Biochemist: A tryptophan flanked by acidic side chains marks this site on our target, a barstar (barnase inhibitor) domain-containing protein from Bacillota. The binder is an antibody Fv, with its heavy (HC) and light (LC) chains each numbered sequentially.

Target: MSEEIKNIIQYITNKDLVSIKMKLKSNDKIHIVELDGTYIKSWEDYICEIQNRFKFPTSCLDSVDRYLDWMRDLEWLDKEEFVLIINHFNDFCNDNPKIKEEIISDYENVILPFWQDEVKNVVVDGKAKHFLVYLVG

Starting binder: VH: QVQLKQSGPGLVQPSQSLSITCTVSGFPRTDDPVHWVRQSPGKGLEWLGVIWFRGEADYNTPFTSRLSINKDNSKSQVFFKMNSLQSNDTAIYYCARGYVGSVGYFAYWGQGTLVTVSA VL: DILLTQSPVILSVSPGERVSFSCRASQSVNNFLHWYQQRTNGSPRLLIKYATTLVSGIPSRFSGSGSGTDFTLSINSVESEDIADYYCQQSGGLPFTFGAGTKLELK

A model of the two together, with the target as the first chain:
Amino acid sequence: MSEEIKNIIQYITNKDLVSIKMKLKSNDKIHIVELDGTYIKSWEDYICEIQNRFKFPTSCLDSVDRYLDWMRDLEWLDKEEFVLIINHFNDFCNDNPKIKEEIISDYENVILPFWQDEVKNVVVDGKAKHFLVYLVG
Amino acid sequence: QVQLKQSGPGLVQPSQSLSITCTVSGFPRTDDPVHWVRQSPGKGLEWLGVIWFRGEADYNTPFTSRLSINKDNSKSQVFFKMNSLQSNDTAIYYCARGYVGSVGYFAYWGQGTLVTVSA
Amino acid sequence: DILLTQSPVILSVSPGERVSFSCRASQSVNNFLHWYQQRTNGSPRLLIKYATTLVSGIPSRFSGSGSGTDFTLSINSVESEDIADYYCQQSGGLPFTFGAGTKLELK
């Protein structure tokens, strides 16, 4: 019986987040990225944080395609699971609601499905991994 | 089972254009980035550029004015075109890609296309 | 551009000896450093990815070490089939770059 990976975006409370972070602490095979939405107003702010926190080798300020390809890679992290936490999600990209919507849509439609399914279906050595997104509000 | 097969002419006159097609087989589509690398006695291995999964390209700086990389995912083909070739462009040209999702290294290589630009 | 300097240009060793290949980057590439073998008339063959990770199907006598700017590929007991050129390649910045290579010969 194989376990099925389900990569979804979850809207949670601060109380829920405390419990989740305690579970995540004990596993050194999970890469955790925690963003503070009060400091992220735009694409430039977002991509700067993502590049640093996911340790991208190249800037993606001028290329969404490059960003999406790096987010579908992440092999340099040598981790089995990925977790993105966006604190203060109501404030996240509030100067650019269209950009906020596009970022979340790219997680829903490109990044999370890739790690859940596509990686296994298109190439022999692909391995599915958990990629969880918590939006804290 | 992934295989990259290259086609294109081997002899090119000075100032002419080079076109190489890289056909990827072994699965139904090519979403992952495809890179182009050449190898010459004078400069060794030289990364020329990449086409990303949605079709944007990046080029090594010396080639930005004369190189274009495009693709047709329905045919699993990537197209390399370089204009204004000179004798120092004589090299073996490769298309290359990583494992699924992998961008930074080249696990699969085409057979290479020897391109000679007559002096 | 990130320059990769490989040394020495040629390594000559006897079968069964340990050999090491050096690759030095002009700036830190963290662990974004990969090693290739290229035999005469062949395409490059990926040996090591991300400085230390041995690729599936590559013999365990190959290993990689280092991070930042100084990297080493090692063969702990050289065999005749290892006669080839060896290249490092970085993906820690665009454009990606390669070293000039080290030729391995057997005495």
């Amino acid at each position: 019986m194989s376990e099925e990976i389900k990569n979804i975006i979850q809207y949670i409370t601060n109380k829920d987040l405390v419990s989740i972070k305690m579970k995540l602490k004990s596993n050194d095979k999970i890469h955790i990225v925690e963003l503070d939405g009060t400091y992220i107003k735009s694409w430039e702010d977002y991509i700067c944080e993502i590049q640093n926190r996911f340790k991208f080798p190249t800037s993606c300020l001028d290329s969404v395609d490059r960003y999406l390809d790096w987010m579908r890679d992440l092999e340099w992290l040598d981790k089995e699971e990925f977790v993105l936490i966006i604190n203060h999600f109501n404030d996240f990209c509030n100067d650019n609601p269209k950009i906020k919507e596009e970022i979340i849509s790219d997680y829903e439609n490109v990044i999370l499905p890739f790690w859940q399914d596509e990686v296994k279906n298109v190439v022999v050595d692909g391995k599915a991994k958990h990629f969880l997104v918590y939006l804290v509000g | 089972q992934v295989q990259l097969k290259q086609s294109g002419p081997g002899l090119v006159q000075p100032s002419q254009s080079l076109s190489i097609t890289c056909t990827v087989s072994g699965f139904p589509r090519t979403d992952d980035p495809v890179h182009w690398v050449r190898q010459s006695p004078g400069k060794g291995l030289e990364w020329l550029g990449v086409i990303w999964f949605r079709g944007e390209a990046d080029y090594n700086t010396p080639f930005t004015s004369r190189l274009s990389i495009n693709k047709d995912n329905s045919k699993s083909q990537v197209f390399f075109k370089m204009n204004s070739l000179q004798s120092n462009d004589t090299a073996i040209y490769y298309c290359a890609r990583g494992y699924v999702g992998s961008v930074g290294y080249f696990a699969y290589w085409g057979q290479g296309t020897l391109v000679t630009v007559s002096a | 551009d990130i320059l990769l300097t490989q040394s020495p240009v040629i390594l000559s060793v006897s079968p069964g000896e340990r050999v090491s290949f050096s690759c030095r980057a002009s700036q830190s590439v963290n662990n974004f450093l990969h090693w290739y073998q290229q035999r005469t008339n062949g395409s490059p063959r990926l040996l090591i990815k991300y400085a230390t990770t041995l690729v599936s199907g590559i013999p365990s006598r190959f290993s990689g070490s280092g991070s930042g700017t100084d990297f080493t590929l090692s063969i702990n007991s050289v065999e005749s089939e290892d006669i080839a050129d060896y290249y490092c390649q970085q993906s820690g910045g665009l454009p990606f770059t390669f070293g000039a290579g080290t030729k391995l010969e057997l005495k």

Structural biologist: Every structure and outcome here is computed from modelled interfaces, not measured. Each variant is compared with the reference, the best design so far.

Biochemist: Does LC F32Y increase predicted binding, decrease it or leave it unchanged?

Structural biologist: It decreases it sharply. In CDR-L1, F32 packs against target P57 and W76. Tyrosine keeps both contacts and adds a hydrogen bond to the target's K55 backbone, while LC L94 gains packing on target R66. These contacts don't explain the drop.

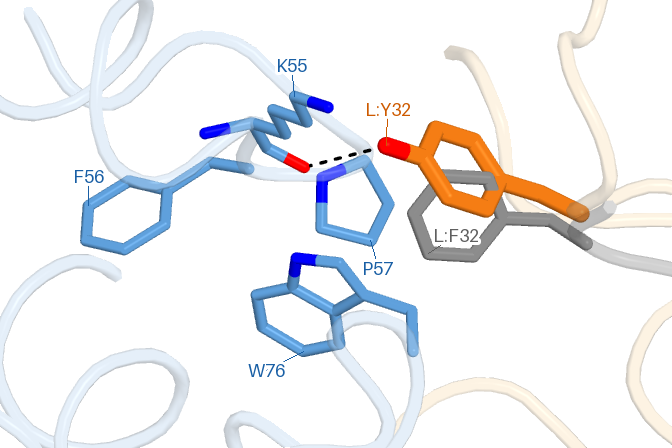
LC F32Y beside target K55, P57 and W76, with the old side chain gray, the new one orange and target residues blue. The close-ups each come from a single predicted structure, whose polar contacts are dashed; a bond that most other predictions lack is treated as absent in the text.

Biochemist: Suppose we introduce HC Y108H + LC F96L. What happens?

Structural biologist: Binding would probably weaken greatly. Neither residue at HC 108, in CDR-H3, holds a steady target contact. In CDR-L3, leucine loses F96's glancing touch on target W70, though HC R54 gains a backbone hydrogen bond with target D65. So little changes at the interface that the original rings may matter for supporting the loops.

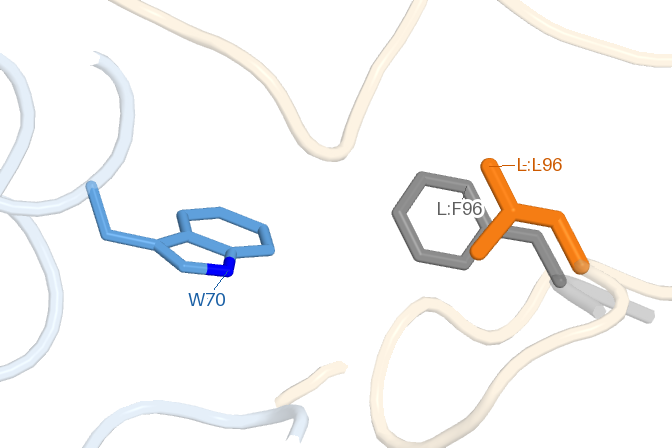
LC F96L near target W70.

Biochemist: How would you characterise LC F32W + G92L?

Structural biologist: Very unfavourable for predicted binding. Originally F32 lies against target P57 and W76, and G92 in CDR-L3 grazes P57. The variant has no reliable pose, so its contacts are unknown. Two larger side chains may crowd that corner.

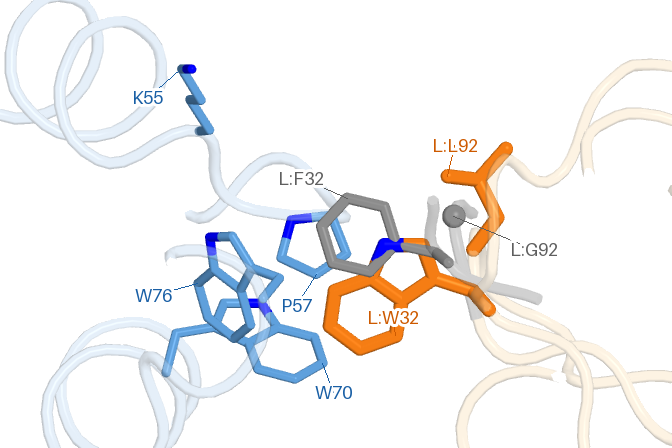
LC F32W + G92L with target K55, P57, W70 and W76.

Biochemist: Is HC D31N an upgrade over the reference?

Structural biologist: Yes, a predicted upgrade, and it becomes the reference. In CDR-H1, D31 only brushes target R72, and asparagine makes no steady contact. HC R54 also stops packing on target D65. The contacts offer no explanation, though shedding a negative charge may help against such an acidic surface.

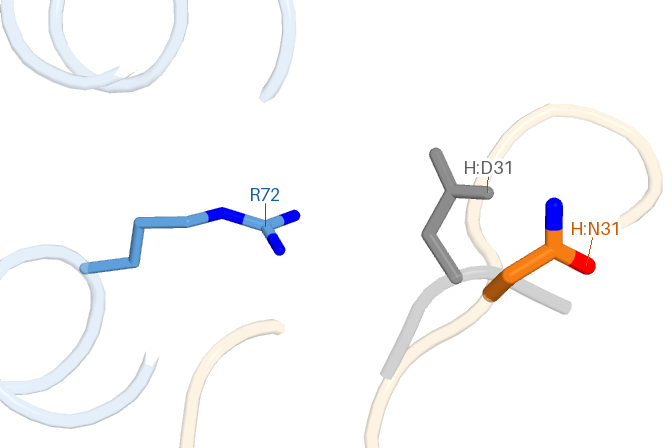
HC D31N near target R72.

Biochemist: How do you classify the effect of HC D58E + Y99F + V100G on binding?

Structural biologist: As a predicted increase, so all three substitutions carry forward. In CDR-H2, E58 keeps the aspartate's salt bridge to target R66. In CDR-H3, glycine gives up V100's packing on target F114 and V122. But where Y99 has no steady contact, F99 packs on target V124 and pairs with it backbone to backbone, and HC Y108 packs there too. Glycine may let the loop settle against V124, although no substitution is tested alone.

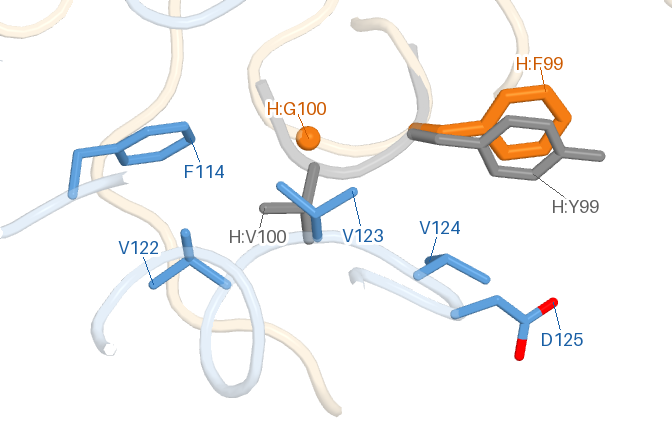
HC Y99F + V100G beside target F114 and V122 to D125.

Biochemist: What would happen with HC Y105R?

Structural biologist: Binding would likely be much weaker. This CDR-H3 tyrosine packs against target E75 and hydrogen-bonds to it. Arginine forms salt bridges with target D73 and E75 instead, and HC S102 loses its hydrogen bond to E75. Charged groups are costly to strip of water, so the new pairs may not repay the loss of a fitted ring and its neighbouring bond.

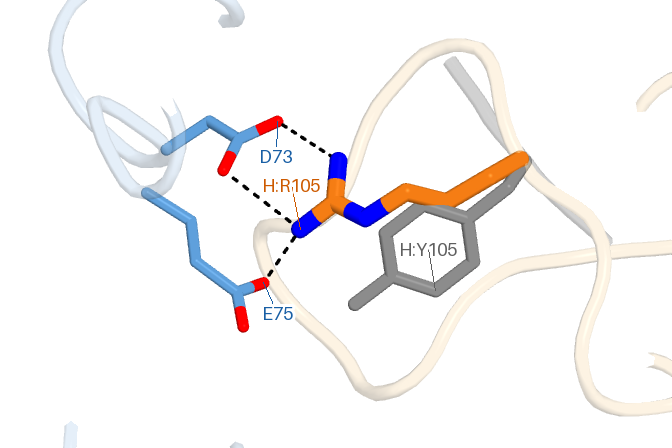
HC Y105R with target D73 and E75.

Biochemist: What is the effect of HC F53S + G104F together with LC L94V?

Structural biologist: Unfavourable: predicted binding suffers. In CDR-H2, serine keeps the backbone hydrogen bond to target D69 and adds another, but forfeits F53's packing on target L68, D69, R72 and V110. In CDR-H3, F104 packs on target P57, W70 and W76, where glycine only skims W70 and D73. LC V94 retains target T58 but loses R66, and HC R54 loses target L68 and D106. Gains elsewhere, including an HC R29 salt bridge to target E118, apparently fall short. Losing the F53 ring is a plausible cause, but it isn't isolated.

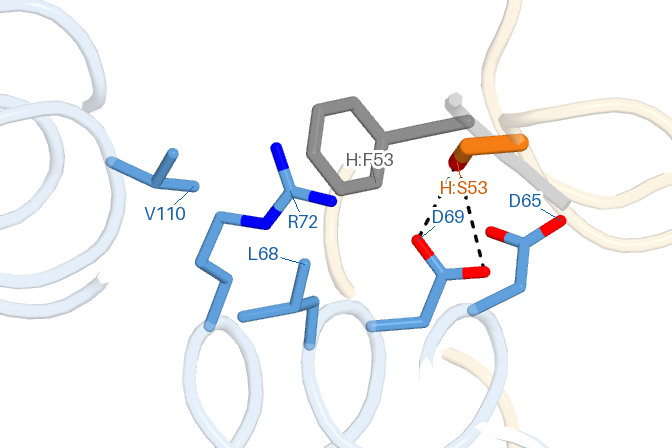
HC F53S among target D65, L68, D69, R72 and V110.

Biochemist: Does HC W52D + R54K + G101Y improve on the reference?

Structural biologist: No, it's a steep predicted downgrade, with no trustworthy pose. In the reference, W52 in CDR-H2 covers target D65, R66 and D69, while R54 forms salt bridges with target D65 and D106 and packs on L68. G101 in CDR-H3 lies close to target D69, R72, D73, F114 and V123. Aspartate could be repelled by the acids, and tyrosine may not fit.

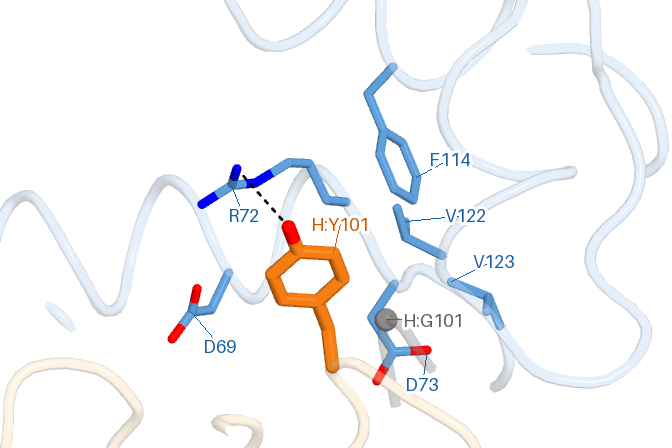
HC G101Y with target D69, R72, D73, F114, V122 and V123.

Biochemist: Is binding increased, decreased or unchanged by HC S102K + G104N with LC S91E?

Structural biologist: Greatly decreased, by prediction. In CDR-H3, lysine trades S102's hydrogen bond to target E75 for packing on D73 and E75 and a salt bridge to D73. N104 packs on target W76, which glycine does not. LC E91, in CDR-L3, still only grazes target P57 and T58 and loses serine's light touch on W70. Its charge has no partner, which may add to the cost.

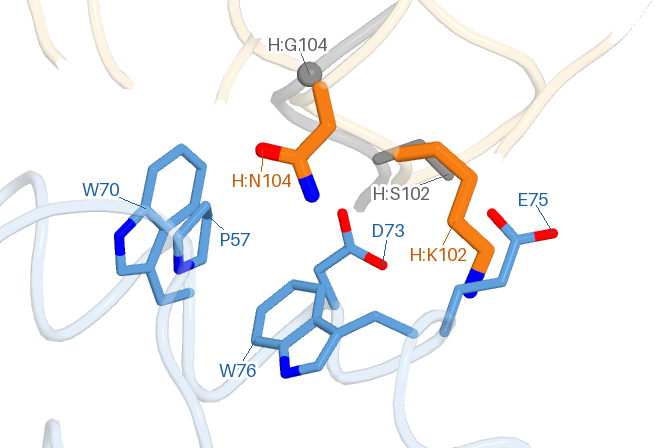
HC S102K + G104N with target P57, W70, D73, E75 and W76.

Biochemist: Suppose the binder carries HC R54K + G100S.

Structural biologist: It would probably bind far more weakly. Lysine keeps the packing on target L68 but loses arginine's salt bridges to D65 and D106. Where glycine skims target V122 and V123, serine hydrogen-bonds to the V124 backbone, and HC S102 gains a bond to target D73. Yet HC F99 and Y108 both lose their hold on V124. Either set of losses could be responsible.

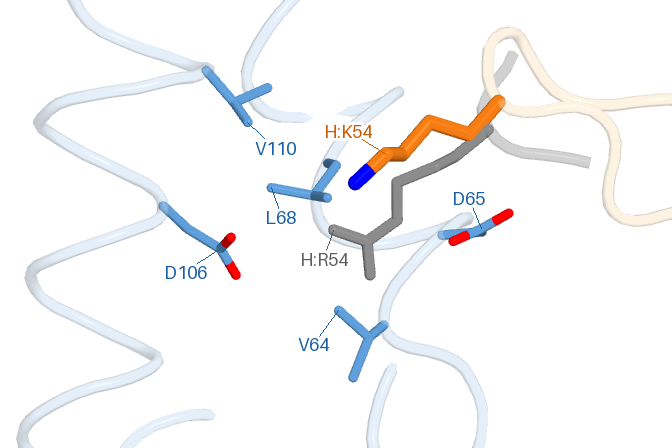
HC R54K with target V64, D65, L68, D106 and V110.

Biochemist: How would you describe HC F53V with LC Y50V?

Structural biologist: Strongly unfavourable in the prediction, and the pose is too uncertain to read. The reference has F53 against target L68, D69, R72 and V110, and Y50 in CDR-L2 against target E75 and W76. Short, branched valines probably cannot cover what those rings do.

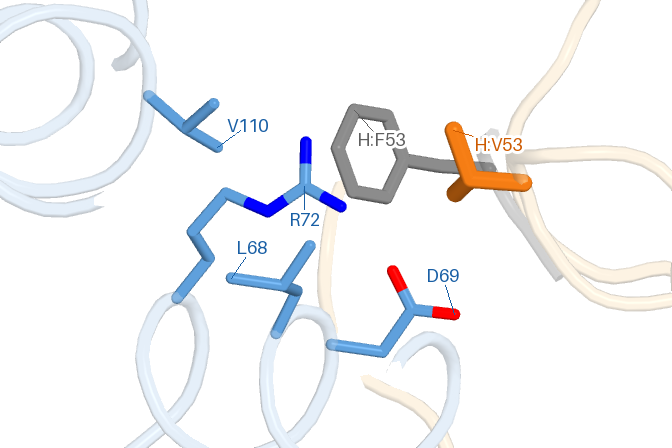
HC F53V with target L68, D69, R72 and V110.

Biochemist: Would HC P33F + E56L be an upgrade?

Structural biologist: No, a large downgrade is expected. P33 in CDR-H1 packs on target D69, which phenylalanine scarcely reaches. In CDR-H2, leucine still packs on target D65 and removes a clash of like charges, but E56's hydrogen bonds to target S63 and D65 go. So do HC P28's packing on target V122, HC R54's bridge to D106 and HC F99's bond to V124. Such scattered losses suggest shifted loops.

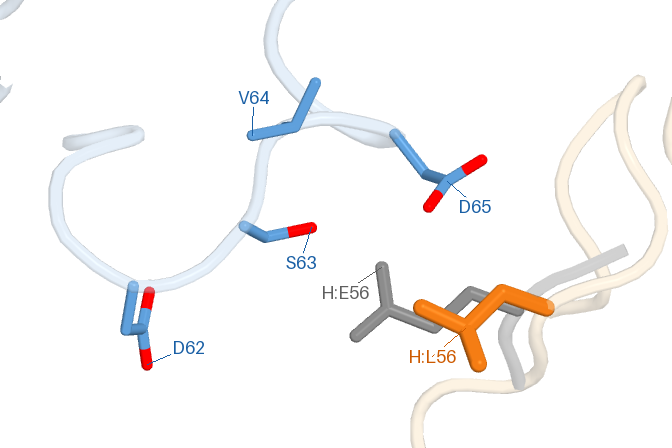
HC E56L beside target D62, S63, V64 and D65.

Biochemist: Which way does HC P28V + Y105K move binding?

Structural biologist: Far down, in the model. P28 in CDR-H1 packs on target N121 and V122, whereas valine just brushes V122. Like arginine, K105 swaps tyrosine's contacts for salt bridges to target D73 and E75, and HC S102 again loses its bond to E75. HC F99's bond to target V124 also goes, though HC R29 gains a bridge to target E118. The echo of Y105R suggests that lysine bears some of the blame.

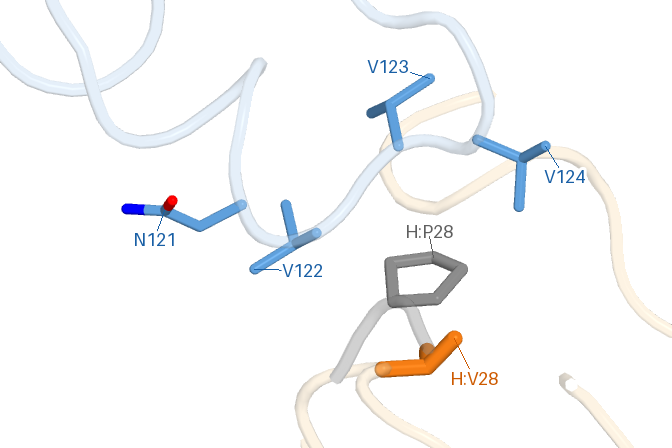
HC P28V beside target N121, V122, V123 and V124.

Biochemist: What if we introduce HC R29S + G55A?

Structural biologist: Binding would likely improve, and this becomes the reference. In CDR-H1, R29 only grazes target V122, and serine grazes N121 and V122. In CDR-H2, alanine loses glycine's faint contact with target D65. The gains lie elsewhere: HC T30 hydrogen-bonds to the target's V122 backbone, HC N31 bonds to target R72, and HC V2 packs on target V124. Meanwhile HC P28, R54 and E56 lose their contacts with target V122, D106 and S63, respectively. CDR-H1 may seat better without the long arginine, though alanine could contribute.

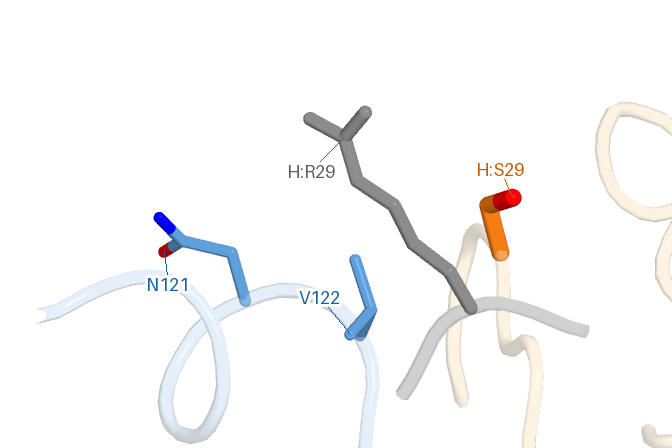
HC R29S near target N121 and V122.

Biochemist: Which design comes out best overall?

Structural biologist: The one carrying HC R29S + D31N + G55A + D58E + Y99F + V100G, with the LC unchanged. Its modelled interface is confident, and it is predicted to bind far better than the starting design.

Final binder: VH: QVQLKQSGPGLVQPSQSLSITCTVSGFPSTNDPVHWVRQSPGKGLEWLGVIWFRAEAEYNTPFTSRLSINKDNSKSQVFFKMNSLQSNDTAIYYCARGFGGSVGYFAYWGQGTLVTVSA VL: DILLTQSPVILSVSPGERVSFSCRASQSVNNFLHWYQQRTNGSPRLLIKYATTLVSGIPSRFSGSGSGTDFTLSINSVESEDIADYYCQQSGGLPFTFGAGTKLELK

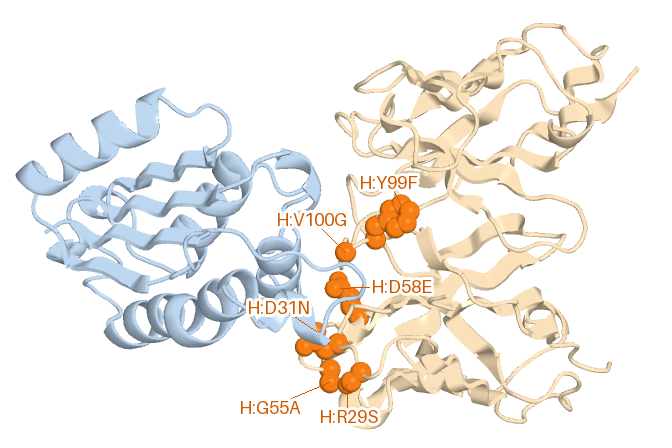
The whole final complex, with the target pale blue, the binder pale orange and side chains that differ from the start as orange spheres.

Biochemist: So what does this target want from a binder?

Structural biologist: The predictions favour aromatic rings over its helical face: HC W52 on target D65, R66 and D69, HC F53 on target L68, D69, R72 and V110, HC Y105 on target E75, and LC F32 and Y50 on target W76. The best design also pairs HC R54 with target D65, HC E58 with target R66 and LC K49 with target E75, while little HC S102 hydrogen-bonds to target D73 and E75.

The target's loop from V122 to V124 seems to want close backbone contact. In the final model, HC T30, a neutral N31 and G100 supply it, with HC F27 packing alongside and a small serine at HC 29.

The clearest things to avoid, each tested alone, are tyrosine at LC 32 and arginine at HC 105. From combined substitutions, the predictions also caution against shrinking the interface rings, enlarging the CDR-H3 glycines or replacing the CDR-H1 prolines. Acidic as this target is, an extra salt bridge appears to be no substitute for a side chain that fits.